# A nanobody against a bacterial transglutaminase-like protein

The target, a bacterial transglutaminase-like domain-containing protein: MLVRKRHPTAADLGLTAEEARLLRPLSTPWRIQEFLVGLSANFEDQGDTLRSVRGVLRHRRAHCIEAAFTAACALWLHGEPPLLMDLVAKGDSDHVIALFRRNGCWGAISKSNHVWLRWRDPVYRNLRELAMSYFHEYANDDRRKTLRTHSDAVDLRQFDIEDWVTNEDDCWDVGAALDDAPHHRLITPAQTRTLMPRDDMEMRADDLVQYESADRKRARRY

The starting nanobody: EVQLVESGGGLVQPGRSLTLSCAASGFTIEGYRMGWYRQAPGKQRELVALIFLKRITYADSVKGRFTISRDNAKNSIYLQMNSLRPEDTALYYCAKGPYFGRYTDPEDMEYWGQGTQVTVSS

The site is largely acidic. On the target, a helix presents Trp172 and Ala176 among Asp173, Asp179 and Asp180, while loops supply Asp48, His63 and the stretch from Lys90 to Asp94. All three of the nanobody's binding loops, CDR1 to CDR3, make contact.

Numbering is sequential along each chain, with no antibody scheme, and residues belong to the nanobody unless assigned to the target. All structures and outcomes here are computer predictions, not measurements. Each step is compared with the working design, the best variant up to that point.

## 1. Phe27 and Glu30

CDR1 receives tyrosine in place of Phe27, which grazes target Asp48, and aspartate in place of Glu30, which lies against target Trp172 and hydrogen-bonds to it. Predicted affinity falls, and the starting design stays. No reliable complex emerges. Aspartate may be too short to reach the tryptophan, though either substitution could be responsible.

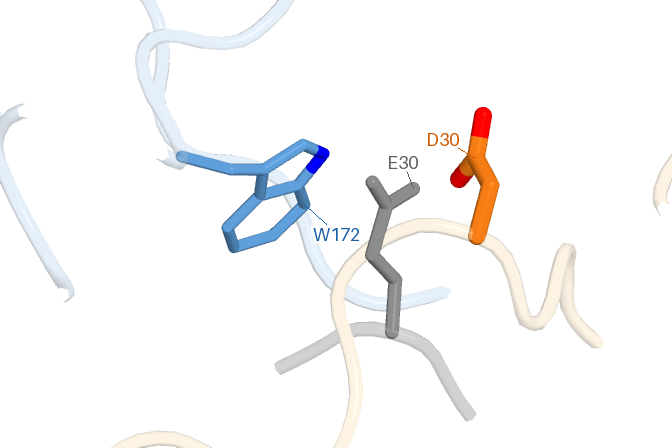
Aspartate (orange) in place of Glu30 (gray), with target Trp172 (blue). Each close-up shows one of several predicted models, with close polar atoms joined by dashes; some don't hold up in repeat predictions, and the text doesn't count them.

## 2. Tyr99 and Tyr103

CDR3 takes phenylalanine in place of Tyr99 and aspartate in place of Tyr103. Tyr99 touches target His63 and Ile65 and hydrogen-bonds to the backbone of target Thr49; Tyr103 rests on target Val88, Ala89, Lys90 and Arg148. Predicted affinity rises sharply, and both substitutions enter the working design.

Phe99 keeps the old packing, adds target Asp48 and Trp172, and bonds through its backbone to target Ser93. Asp103 meets target Lys90 and hydrogen-bonds to the backbone of target Gly91, as Asp108 ceases to. Losing the hydroxyl may let ring 99 settle better, and an acid should suit the neighboring lysine, but the two effects cannot be separated.

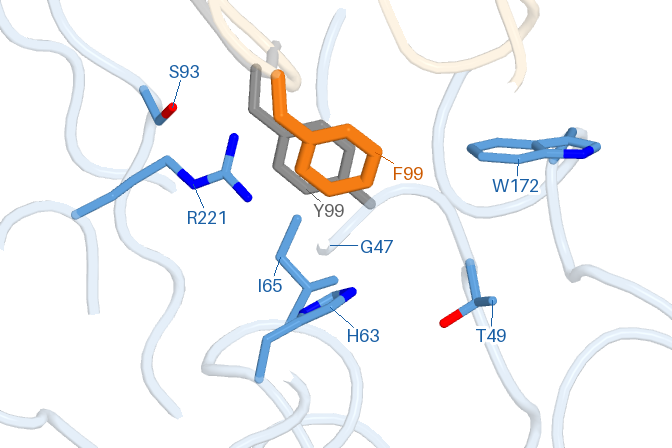
Phenylalanine in place of Tyr99, with target Thr49, His63, Ile65, Ser93 and Trp172.

## 3. Phe27 and Arg102

This step puts glutamine in place of Phe27, now brushing target Gln46, and lysine in place of CDR3's Arg102, which touches target Val88 and His183 and salt-bridges target Asp179. Predicted affinity falls steeply, so neither is kept.

Gln27 meets target Gln46 and Gly47, and Lys102 preserves most of arginine's contacts. Elsewhere, however, Glu30 and Phe99 lose their hydrogen bonds and Pro98 leaves target Asp92, suggesting a wider shift in fit.

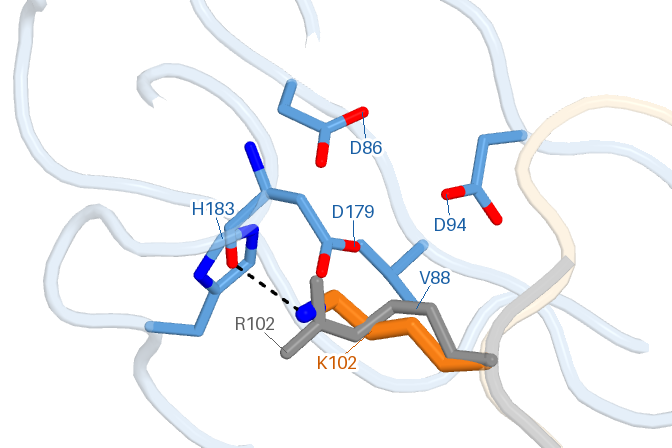
Lysine in place of Arg102, with target Val88, Asp179 and His183.

## 4. Phe52 and Phe99

Histidine goes in place of Phe52, a CDR2 residue lying against target Asp179, and threonine in place of Phe99, which contacts target Asp48, His63, Ile65 and Trp172. A large fall in predicted affinity rules out the pair. The modelled arrangement is uncertain, but both substitutions remove hydrophobic surface that probably supports packing.

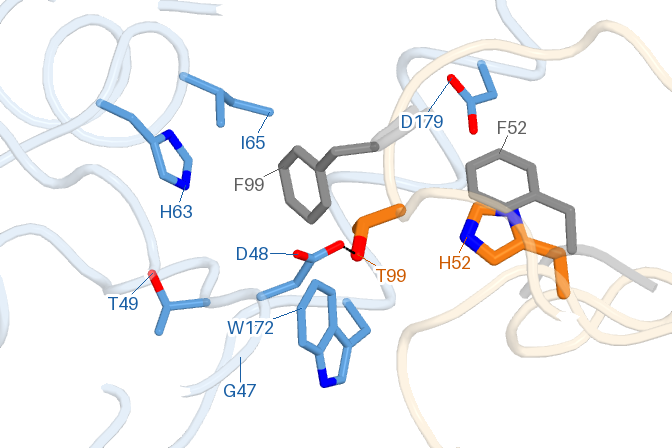
Histidine in place of Phe52 and threonine in place of Phe99, with target His63, Ile65, Trp172 and Asp179.

## 5. Phe52

Methionine in place of Phe52 alters only the residue resting on target Asp179. Predicted affinity falls sharply, leaving no dependable structure, and phenylalanine stays. Hydrophobicity alone seems insufficient: a flexible chain may not reproduce the support of a flat ring.

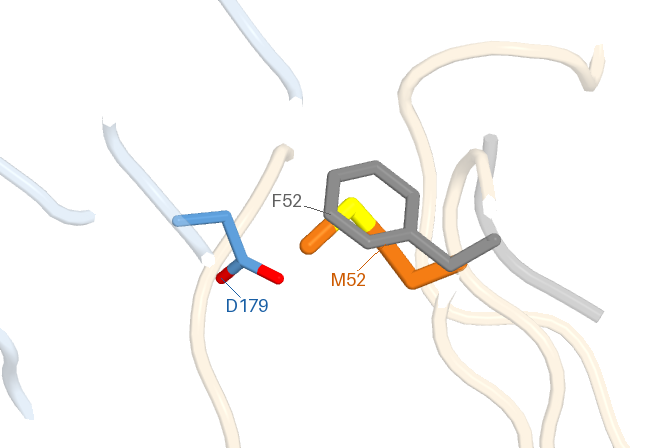
Methionine in place of Phe52, with target Asp179.

## 6. Thr28 and Phe52

Lysine in place of Thr28, a CDR1 residue skimming target Asp48, accompanies leucine in place of Phe52, beside target Asp179. The variant is dropped after a steep fall in predicted affinity. Its contacts cannot be assigned, but loss of the ring could suffice, as with methionine.

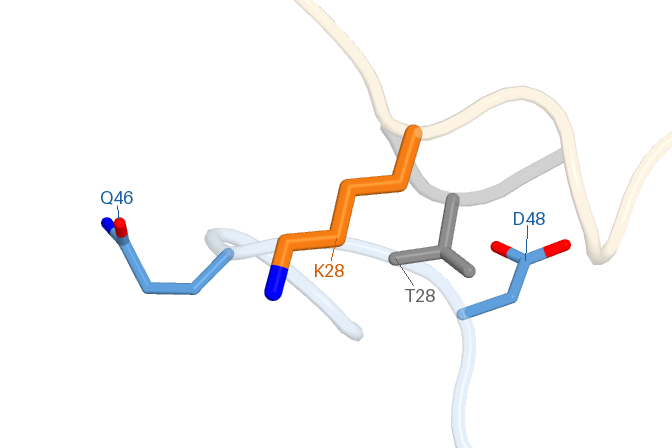
Lysine in place of Thr28, with target Gln46 and Asp48.

## 7. Phe100

CDR3 carries leucine in place of Phe100, which sits among target Leu50, Ile65, Asp94 and Gly175 and shares a backbone hydrogen bond with that aspartate. Predicted affinity falls far, so Phe100 remains. The nanobody has no convincing placement; leucine may be too small to span this patch.

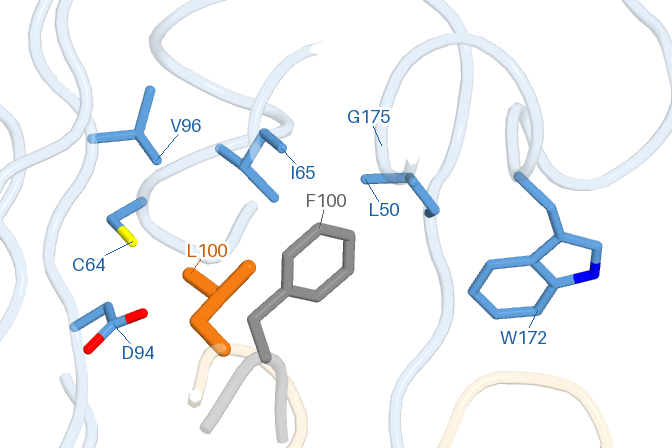
Leucine in place of Phe100, with target Leu50, Ile65, Asp94 and Gly175.

## 8. Gly31 and Asp108

The substitutions are isoleucine in place of CDR1's Gly31, just touching target Trp172, and asparagine in place of CDR3's Asp108, which salt-bridges target Lys90 and contacts target Gly91. Predicted affinity falls heavily, and both are discarded. With no trustworthy structure, crowding at 31 and lost charge at 108 are both plausible causes.

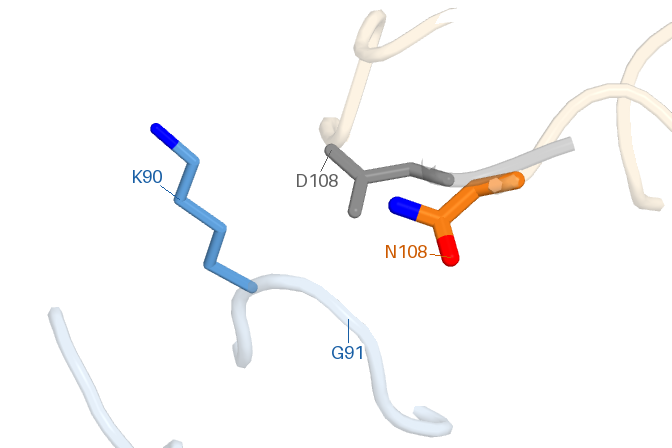
Asparagine in place of Asp108, with target Lys90 and Gly91.

## 9. Gly26 and Leu53

Threonine stands in place of CDR1's Gly26, at the fringe of target Gln46, and valine in place of CDR2's Leu53, which leans on target Trp172 and Ala176. The working design holds, as predicted affinity falls sharply. The complex is unresolved. Valine may not reach the helix, or CDR1 may need glycine's flexibility.

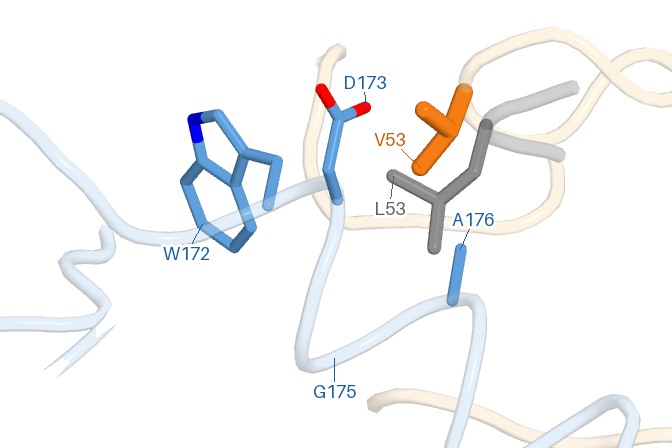
Valine in place of Leu53, with target Trp172 and Ala176.

## 10. Phe27 and Leu53

Tyrosine in place of Phe27, near target Gln46, is paired with glutamate in place of Leu53, which contacts target Trp172 and Ala176. Predicted affinity falls greatly, and neither is retained. No clear binding geometry results. Glutamate brings negative charge toward an acidic helix, a likely penalty, although Tyr27 may contribute.

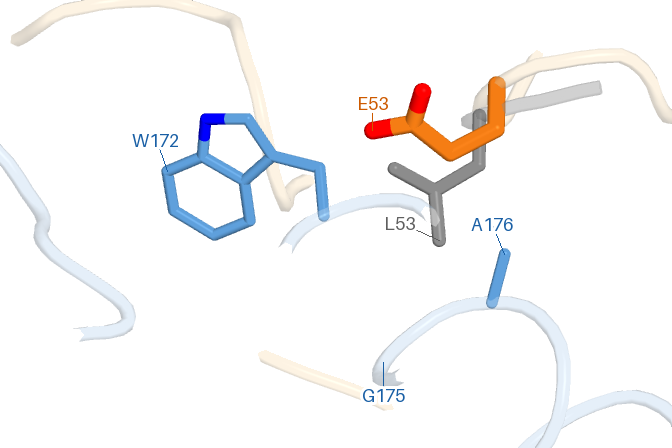
Glutamate in place of Leu53, with target Trp172, Gly175 and Ala176.

## 11. Asp108

Glutamate in place of Asp108 lengthens the salt-bridge partner of target Lys90 by one carbon. Predicted affinity falls steeply, and aspartate stays. Although no reliable structure shows why, the charge is unchanged, so the position probably depends on geometry too.

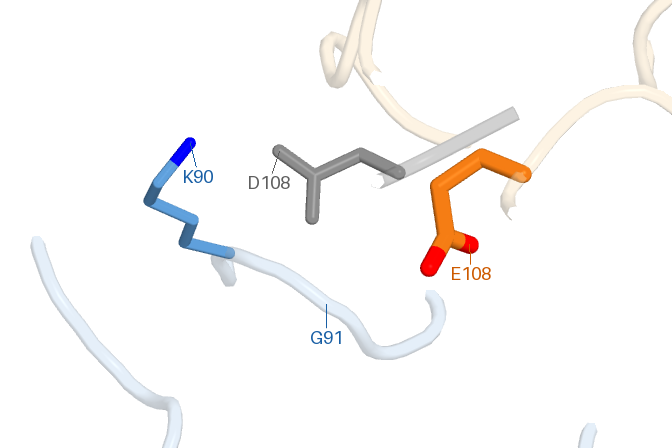
Glutamate in place of Asp108, with target Lys90 and Gly91.

## 12. Pro98

CDR3 has glutamate in place of Pro98, which lies against target Asp92 and Ser93. The fall in predicted affinity is large, and proline is kept.

Glu98 forms a salt bridge with target Arg221, but Phe99 loses its bond to target Ser93, Phe100 its packing against target Asp94, and Glu107 its bridge to target Lys90. Proline probably holds the loop in shape for its neighbors.

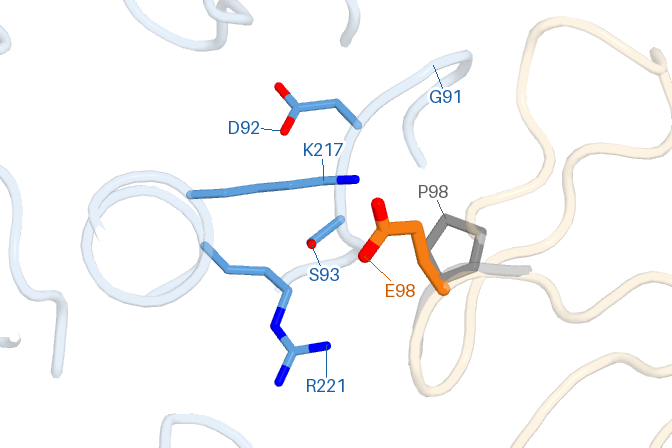
Glutamate in place of Pro98, with target Asp92, Ser93 and Arg221.

## 13. Lys54 and Glu110

This step places arginine in place of CDR2's Lys54, salt-bridged to target Asp173, and glutamine in place of CDR3's Glu110, which grazes target Lys217. Predicted affinity rises, and the working design adopts both.

Arg54 bridges target Asp173 and Asp180 and rests on target Ala176, while Phe100 gains contact with target Trp172. Gln110 has no lasting partner. Arginine's broad charged group is the likelier cause, though it is not tested alone.

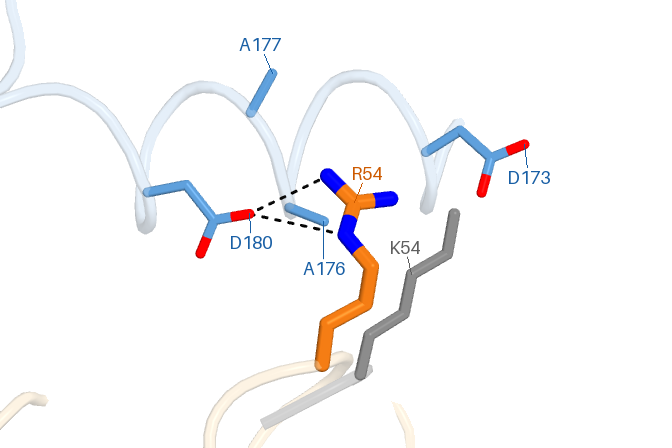
Arginine in place of Lys54, with target Asp173, Ala176 and Asp180.

## 14. Arg55 and Phe100

Tyrosine comes in place of CDR2's Arg55, which bridges target Asp179 and Asp180, and methionine in place of Phe100, which touches target Leu50, Ile65, Asp94, Trp172 and Gly175. Predicted affinity falls, and the pair is set aside.

Tyr55 contacts target Ala176 and Asp180 but cannot form salt bridges, and Arg54 loses its hold on those same residues. Met100 retains only target Ile65 and Gly175. Lost charge pairing and thinner packing may both matter.

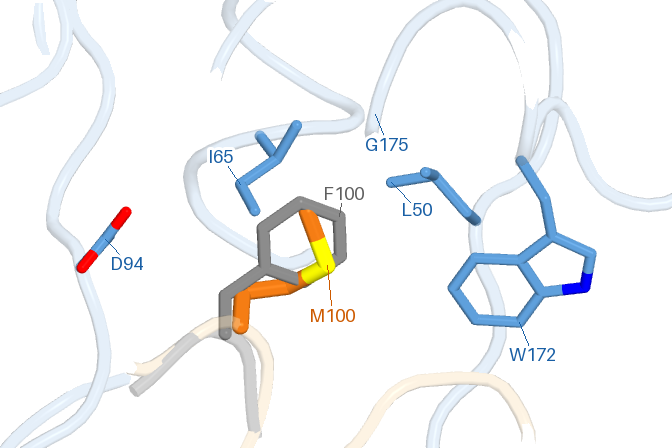
Methionine in place of Phe100, with target Leu50, Ile65, Asp94, Trp172 and Gly175.

## 15. Arg33

CDR1 takes serine in place of Arg33, a salt-bridge partner of target Asp179. The result is a rise in predicted affinity, and serine is carried forward.

Ser33 makes no persistent contact. Arg102 gains a bridge to target Asp94 while losing its bond to the backbone of target Asp179, and Thr28 pairs backbones with target Gln46. Phe100 gives up target Leu50 and Trp172. With Arg55 and Arg102 already at target Asp179, removing Arg33 may relieve crowded positive charge.

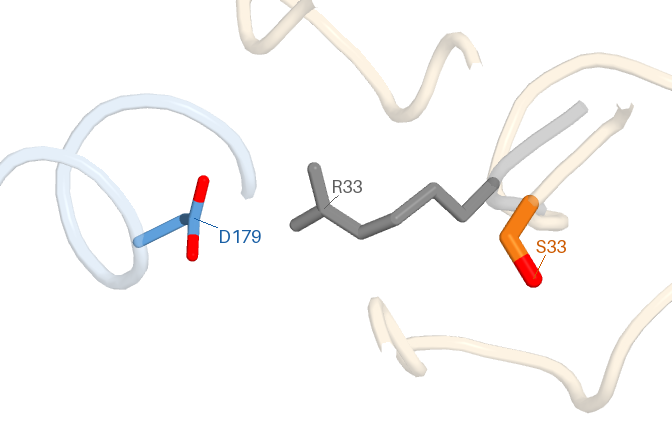
Serine in place of Arg33, with target Asp179.

## 16. Arg102

Glutamate in place of Arg102 reverses the charge of a residue that touches target Val88 and bridges target Asp94 and Asp179. Predicted affinity falls, so arginine remains. Glu102 sits close to target Asp179, and repulsion probably outweighs contacts gained elsewhere.

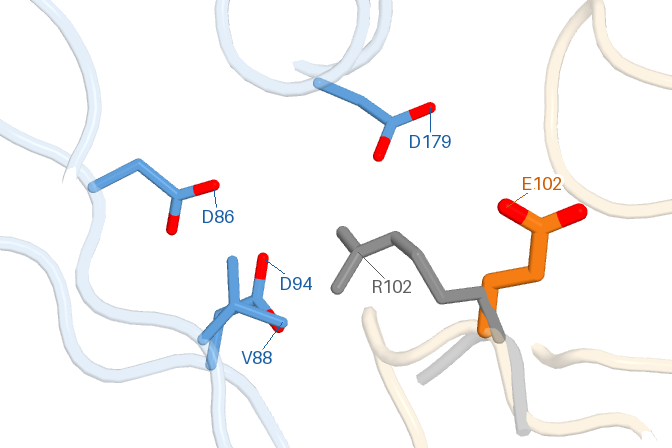
Glutamate in place of Arg102, with target Val88, Asp94 and Asp179.

## 17. Phe52

Tyrosine in place of Phe52 adds a hydroxyl to the ring against target Asp179. Predicted affinity falls, and the working design is unchanged. Tyr52 keeps that packing and Glu107 regains its bridge to target Lys90, so the contacts do not explain the loss.

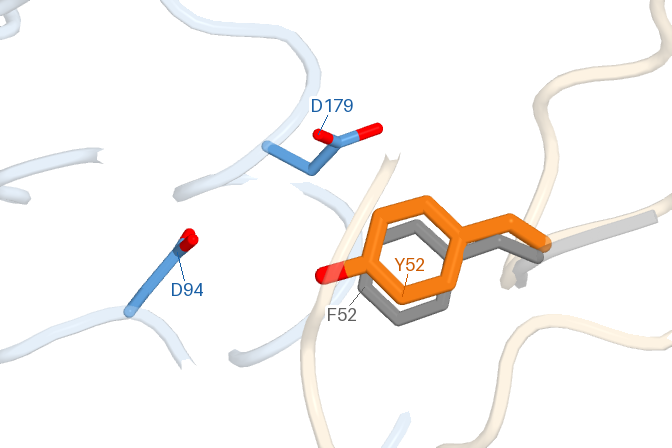
Tyrosine in place of Phe52, with target Asp94 and Asp179.

## What the target favors

The best design comes from step 15, with predicted affinity far above the start. It carries Ser33, Arg54, Phe99, Asp103 and Gln110.

Its sequence: EVQLVESGGGLVQPGRSLTLSCAASGFTIEGYSMGWYRQAPGKQRELVALIFLRRITYADSVKGRFTISRDNAKNSIYLQMNSLRPEDTALYYCAKGPFFGRDTDPEDMQYWGQGTQVTVSS

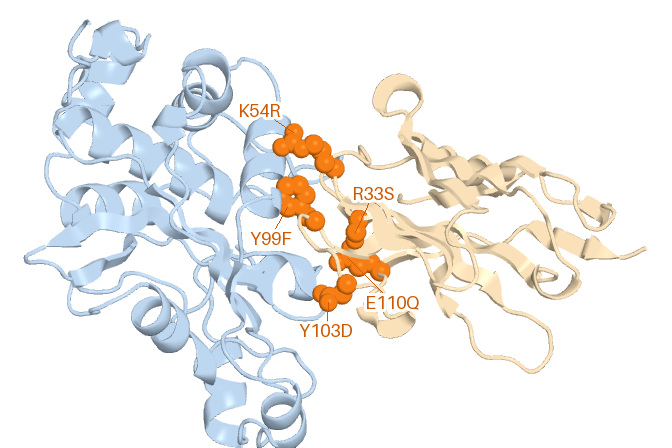
The final complex, with the target pale blue, the nanobody pale orange and the substituted side chains as orange spheres.

The predictions favor a CDR3 with proline at 98 and phenylalanines at 99 and 100, set against target His63, Ile65, Trp172 and Gly175. In CDR2, they prefer phenylalanine at 52 to every alternative tried, and favor leucine at 53, though that evidence comes from paired substitutions. In CDR1, Glu30 and Tyr32 hydrogen-bond to target Trp172 and Asp48, respectively.

The favored charges match their local surroundings: arginines at 54, 55 and 102 face target Asp180, Asp179 and Asp94, while aspartates at 103, 105 and 108 gather around target Lys90. Position 33 does better with a small neutral serine than with another arginine.

The predictions discourage trading the rings for aliphatic chains, putting acids near the acidic helix, or lengthening Asp108. Nor do they reward every salt bridge, since one gained at 98 accompanies a fall and one surrendered at 33 accompanies a rise.